# Designing a minibinder against Cas2

How can a small protein cover a greasy surface while also satisfying the charges around it? That was the problem posed by this site on the CRISPR-associated endonuclease Cas2 from Candidatus Kaiserbacteria, where helices displayed leucines and valines beside arginines and acidic side chains.

Target sequence: MPLPRPRRWDRRWRIIIFDIPEKKKNVRDRVRALVQRLGFFRLQHSVWVYPYDCEEIITLLKSDLKLGSQLLYMIVDAIEYDKPIREHFDLPLDR

Starting binder, a 65-residue minibinder: SPEELFLLVADLLSMLSEEELKKIKARWERRVRETPPGSQANFIARVVLRNAEILLKQIERAKRQ

Computed backbone of the complex, before any changes:
């Protein structure tokens, strides 16, 4: 079996923002623990960032767990002051 | 750790009905087939699928006992 090509960072960020209501606190805490274990970087209380494709996690959260209305998913070209994020993920530092 | 991720997914899926778990099993069976072995996508799909399988077996055993 041929080896897959080395993964490269496409220089884009995958951002998840949660707006899970207080009555679902137990779901919110479990989702936060999952996202943290998967290695997402926490930008702010409800804002998480990942540099690589995470379509499977988005499908699990939005479709299987029915959090589609309580989760905003974005792919963005840039985050200001992103050097700490690049350092966290061992990504190229452009200065 | 892989064990911790497995348990976190189990906690989330345990809140779902048998019918929801059957749909999840079918979805993630397809995703395992569609993703390259050894990829992160395949790994995550296998974790979700295995959890759904275990929960469905537990439900089925409870019906028979």
């Amino acid at each position: 079996m041929p080896l897959p090509r080395p993964r490269r960072w496409d220089r884009r960020w995958r951002i998840i923002i949660f707006d899970i209501p207080e009555k679902k606190k137990n779901v919110r805490d479990r989702v936060r623990a999952l996202v943290q274990r998967l290695g997402f970087f926490r930008l702010q209380h409800s804002v998480w960032v990942y540099p690589y494709d995470c379509e499977e996690i988005i499908t699990l959260l939005k479709s299987d767990l029915k959090l589609g209305s309580q989760l905003l998913y974005m792919i963005v070209d840039a985050i200001e002051y992103d050097k700490p994020i690049r350092e966290h993920f061992d990504l190229p530092l452009d200065r | 750790s892989p064990e911790e991720l497995f348990l976190l997914v189990a906690d989330l899926l345990s809140m779902l009905s048998e019918e929801e778990l059957k749909k999840i099993k079918a979805r993630w069976e397809r995703r395992v087939r569609e993703t390259p072995p050894g990829s992160q996508a395949n790994f995550i799909a296998r974790v979700v699928l295995r959890n759904a399988e275990i929960l469905l077996k537990q439900i089925e055993r409870a019906k028979r006992q």

Three binder helices met the site. Each variant below carried one swap and was compared with the current lead, initially the starting binder. All structures, and all verdicts on whether binding rose, fell or held steady, came from computation rather than measurement.

## 1. R to L at position 27

With R to L at position 27, the target was predicted to find the binder a much looser partner. On the binder's second helix, R27 had rested against target T59 and D64 and formed a salt bridge with D64. Leucine only grazed D64, and the bridge from binder R31 to target E56 vanished too. Losing both charge pairs probably outweighed the packing gained elsewhere.

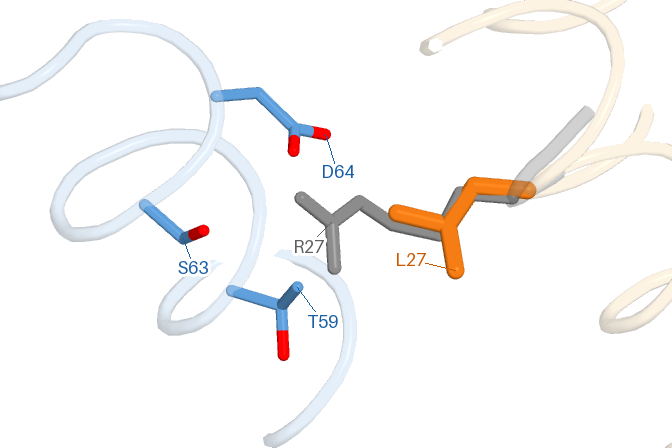
R to L at position 27 near target T59, S63 and D64, with the old side chain gray, the new one orange and target residues blue. Throughout, dashed lines are the polar contacts of just the one model drawn; the discussion ignores those that don't recur across predictions.

## 2. R to H at position 31

Between the current lead and the variant with R to H at position 31, the better predicted binder was the lead. R31, a turn further along the second helix, had packed and paired with target E56. Histidine, shorter and mostly uncharged, merely brushed target T59, suggesting that reach and positive charge mattered here.

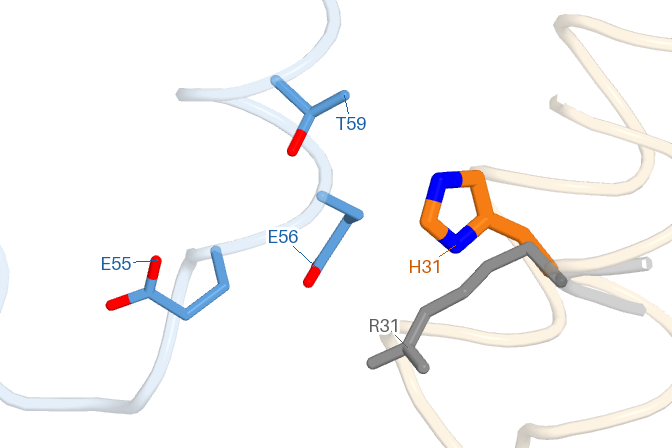
R to H at position 31, with target E55, E56 and T59.

## 3. L to I at position 5

Edited by L to I at position 5, the binder was expected to bind far more strongly. In the first helix, leucine had touched target L38, whereas isoleucine reached both R37 and L38. Binder V9 gained contact with target L34, while binder L12 traded L34 for V31. Branching nearer the backbone may have seated the whole helix better. This variant became the current lead.

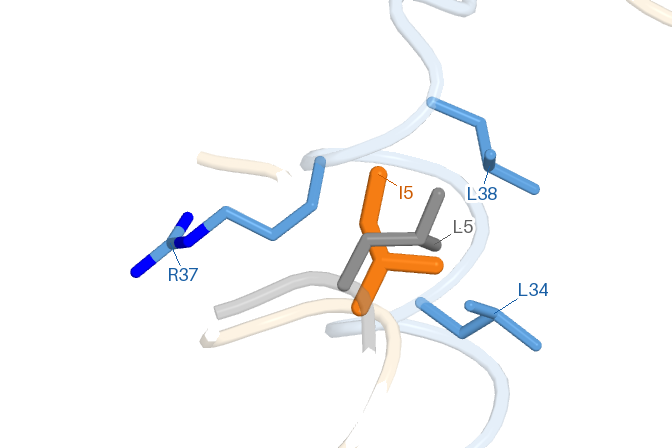
L to I at position 5, with target L34, R37 and L38.

## 4. L to Y at position 16

Engineering in L to Y at position 16 gave the target a much looser partner in the prediction. This binder loop residue had made only glancing contact with target D64 and L65. Tyrosine packed against L65 and hydrogen-bonded to its backbone, so the contacts did not explain the loss.

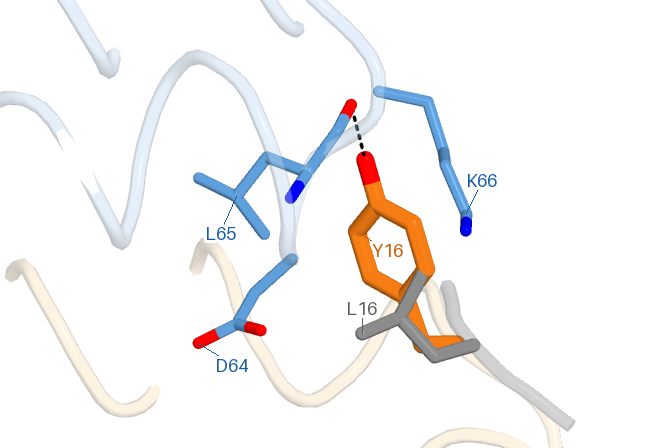
L to Y at position 16, with target D64, L65 and K66.

## 5. L to I at position 12

Set against the variant with L to I at position 12, the current lead was computed to bind far better. From the first helix, L12 had contacted target V27, R30, V31 and L65. Isoleucine kept R30 and L65 and added L34, but lost both valines. The two side chains are isomers, so shape was the likely difficulty.

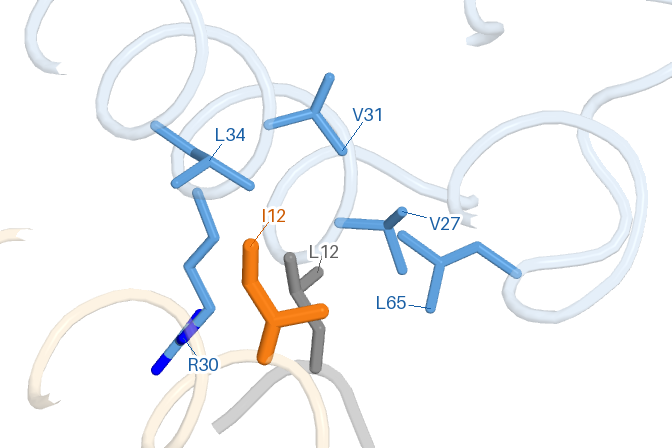
L to I at position 12, with target V27, R30, V31, L34 and L65.

## 6. F to V at position 43

After F to V at position 43, the binder was predicted to bind about as strongly as before. The phenylalanine, on the third helix, had no consistent target contact, while valine met L3 and P4 near the target's N-terminus. This extra packing on a loop apparently added little, and F43 stayed.

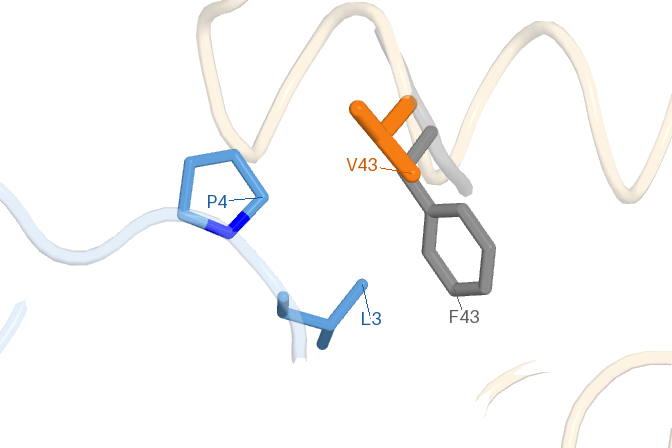
F to V at position 43, with target L3 and P4.

## 7. P to Y at position 2

With P to Y at position 2, the target was expected to find an essentially unchanged partner. Neither residue, at the start of the binder's first helix, held a lasting contact with the target, which probably explained the indifference. The lead kept its proline.

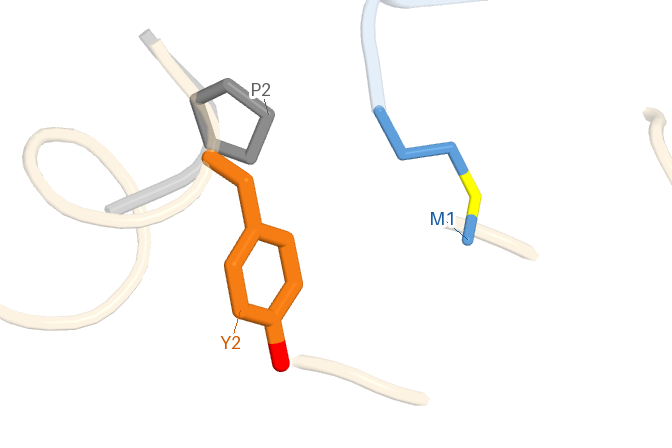
P to Y at position 2, with target M1.

## 8. Q to A at position 40

Of the current lead and the variant with Q to A at position 40, the better predicted binder was the variant. On the third helix, glutamine had packed against target Y50 and hydrogen-bonded to it. Alanine gave that up and touched target L3. An exposed hydrogen bond competes with water, so this one may have been worth little. The new lead carried both I5 and A40.

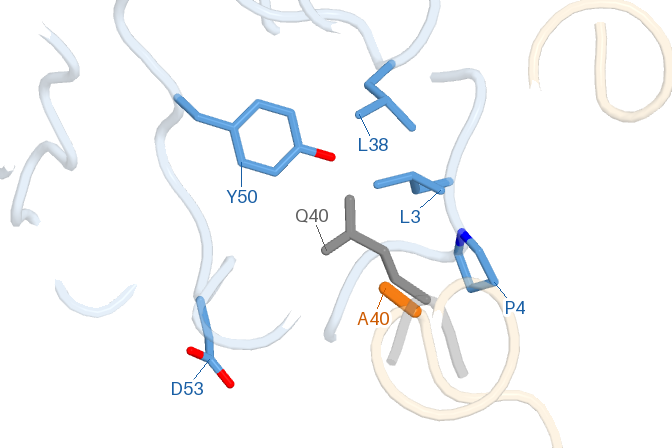
Q to A at position 40, with target L3, P4, L38, Y50 and D53.

## 9. L to Y at position 12

Given L to Y at position 12, the binder was modelled as binding far less strongly. Leucine in this lead touched target R30, V31, L34 and L65. Tyrosine hydrogen-bonded to the backbone of target V27 and V31, but both it and binder V9 lost contact with L34. The large, polar-tipped ring probably fitted this hydrophobic patch poorly.

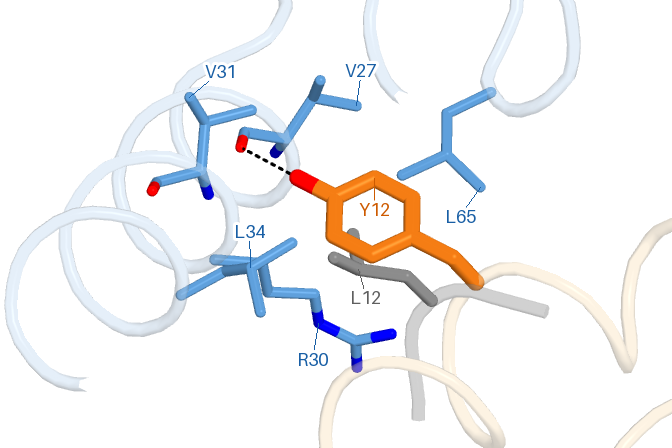
L to Y at position 12, with target V27, R30, V31, L34 and L65.

## 10. V to I at position 9

Introducing V to I at position 9 left the target with about as tight a predicted partner. Valine, in the first helix, had packed against target L34, and isoleucine extended to L60 as well. There seemed to be room for another carbon but no clear reward, so V9 remained.

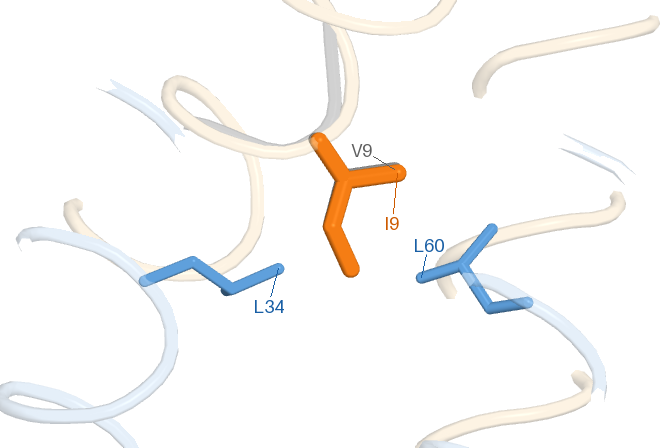
V to I at position 9, with target L34 and L60.

## 11. E to R at position 4

Comparing the current lead with the variant bearing E to R at position 4, the prediction favored neither. E4, early in the first helix, had formed a salt bridge with target R37. Arginine still packed there but put like charges close together. Solvent may have screened this pairing enough that its sign mattered little. E4 was retained.

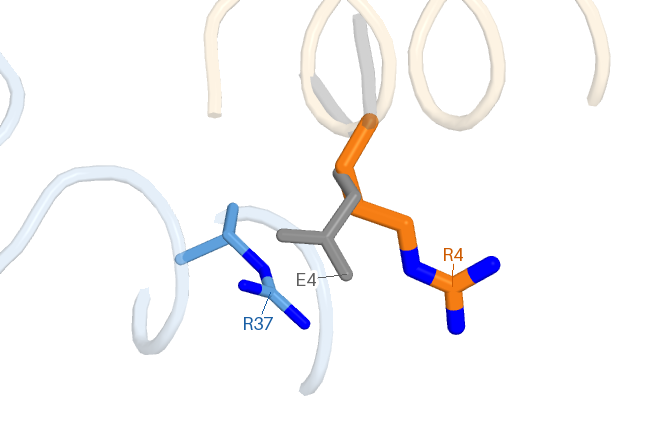
E to R at position 4, with target R37.

## 12. A to I at position 40

Edited by A to I at position 40, the binder was expected to bind less strongly. Both residues touched target L3, so the added bulk found no new partner. Isoleucine's branching beside the backbone may have been awkward here, though the contacts showed no clear cause.

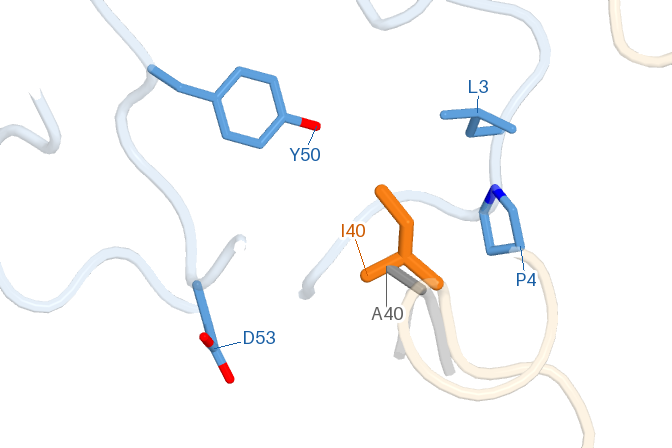
A to I at position 40, with target L3, P4, Y50 and D53.

## 13. D to A at position 11

With D to A at position 11, the target was predicted to find a practically unchanged partner. D11, in the first helix, had lain against target R30 without a salt bridge, and alanine preserved the contact. The negative charge thus seemed dispensable, but the swap was not adopted.

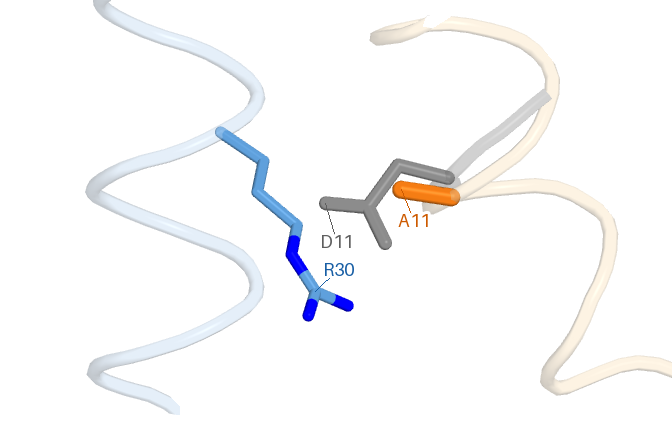
D to A at position 11, with target R30.

## 14. L to E at position 12

Between the current lead and the variant with L to E at position 12, the lead was by far the better predicted binder. Glutamate gained a salt bridge to target R30 but lost leucine's contacts with V31 and L34, and binder V9 also left L34. One charge pair probably could not repay the lost packing and the cost of bringing a carboxylate into nonpolar surroundings.

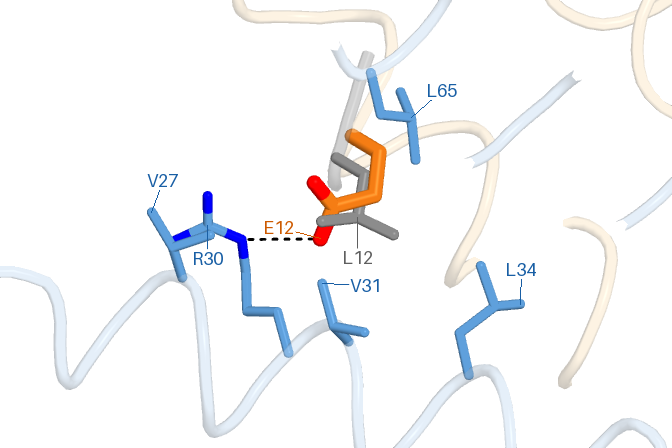
L to E at position 12, with target V27, R30, V31, L34 and L65.

## 15. A to F at position 40

Carrying A to F at position 40, the binder was computed to bind about as strongly. Phenylalanine exchanged alanine's contact with target L3 for packing on L38, C54 and I57. Size alone therefore could not explain this position; the ring perhaps offset its bulk by reaching another patch. A40 stayed.

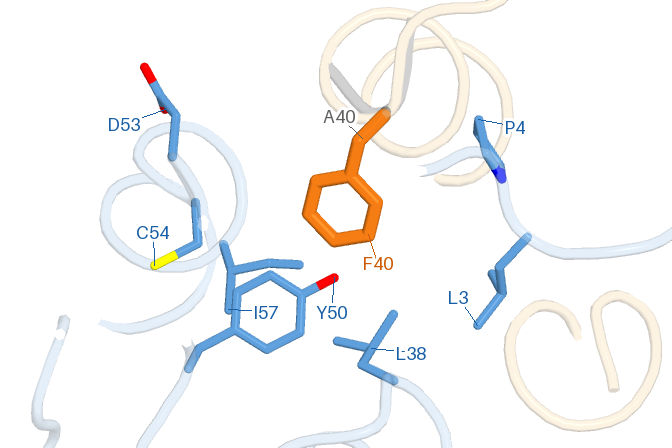
A to F at position 40, with target L3, P4, L38, Y50, D53, C54 and I57.

## 16. V to R at position 48

Engineering in V to R at position 48 gave the target a far looser predicted partner. Valine, on the third helix, had packed against target L60. Arginine kept that contact and bridged to target E56 and D64, but binder W28 lost L60 and binder I5 lost target R37. The long, charged chain probably disturbed neighboring packing for the sake of acids that the lead already paired.

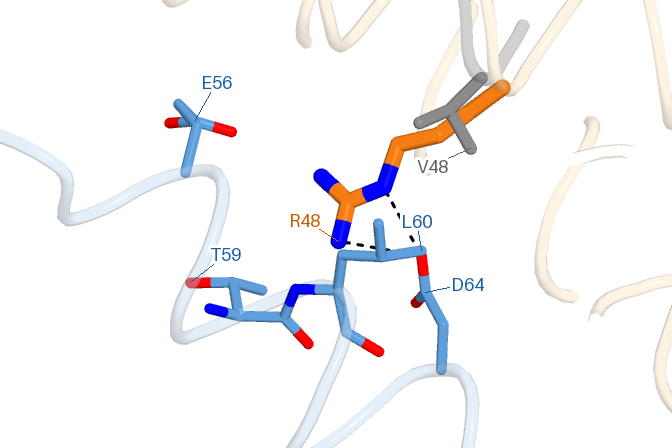
V to R at position 48, with target E56, T59, L60 and D64.

## The final design and what the target wants

The best design combined L to I at position 5 with Q to A at position 40. It was predicted to bind far better than the starting binder, with a confidently modelled interface.

Final sequence: SPEEIFLLVADLLSMLSEEELKKIKARWERRVRETPPGSAANFIARVVLRNAEILLKQIERAKRQ

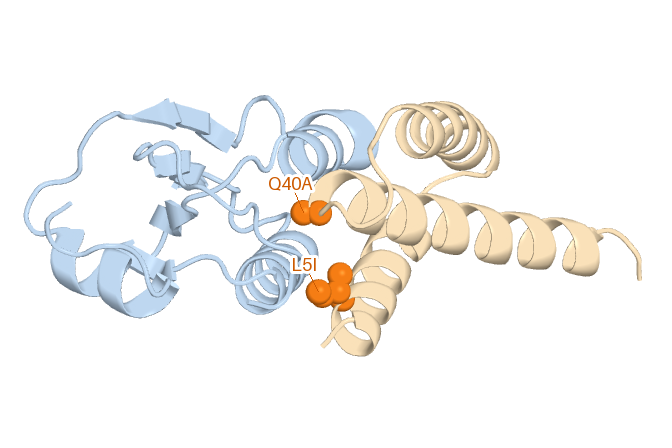
The final complex, with the target pale blue, the binder pale orange and side chains that differ from the start as orange spheres.

The predictions favored closely fitted nonpolar side chains on the binder's first helix: isoleucine at 5 against target R37 and L38, valine or isoleucine at 9 against L34, and leucine at 12 against R30, V31, L34 and L65. On the second helix they favored arginines at 27 and 31, paired with target D64 and E56. On the third they favored valine over arginine at 48, against target L60, and alanine or phenylalanine over isoleucine at 40. Binder L8, W28 and I44 also packed in the interface but were never varied, while positions 2, 4, 11 and 43 tolerated the one swap each received.

The predictions argued against replacing L12, removing either of those arginines, or placing tyrosine at 16 or arginine at 48. Added hydrogen bonds and salt bridges did not ensure better predicted binding, and the favored designs preserved the hydrophobic fit together with the two charge pairs on the second helix.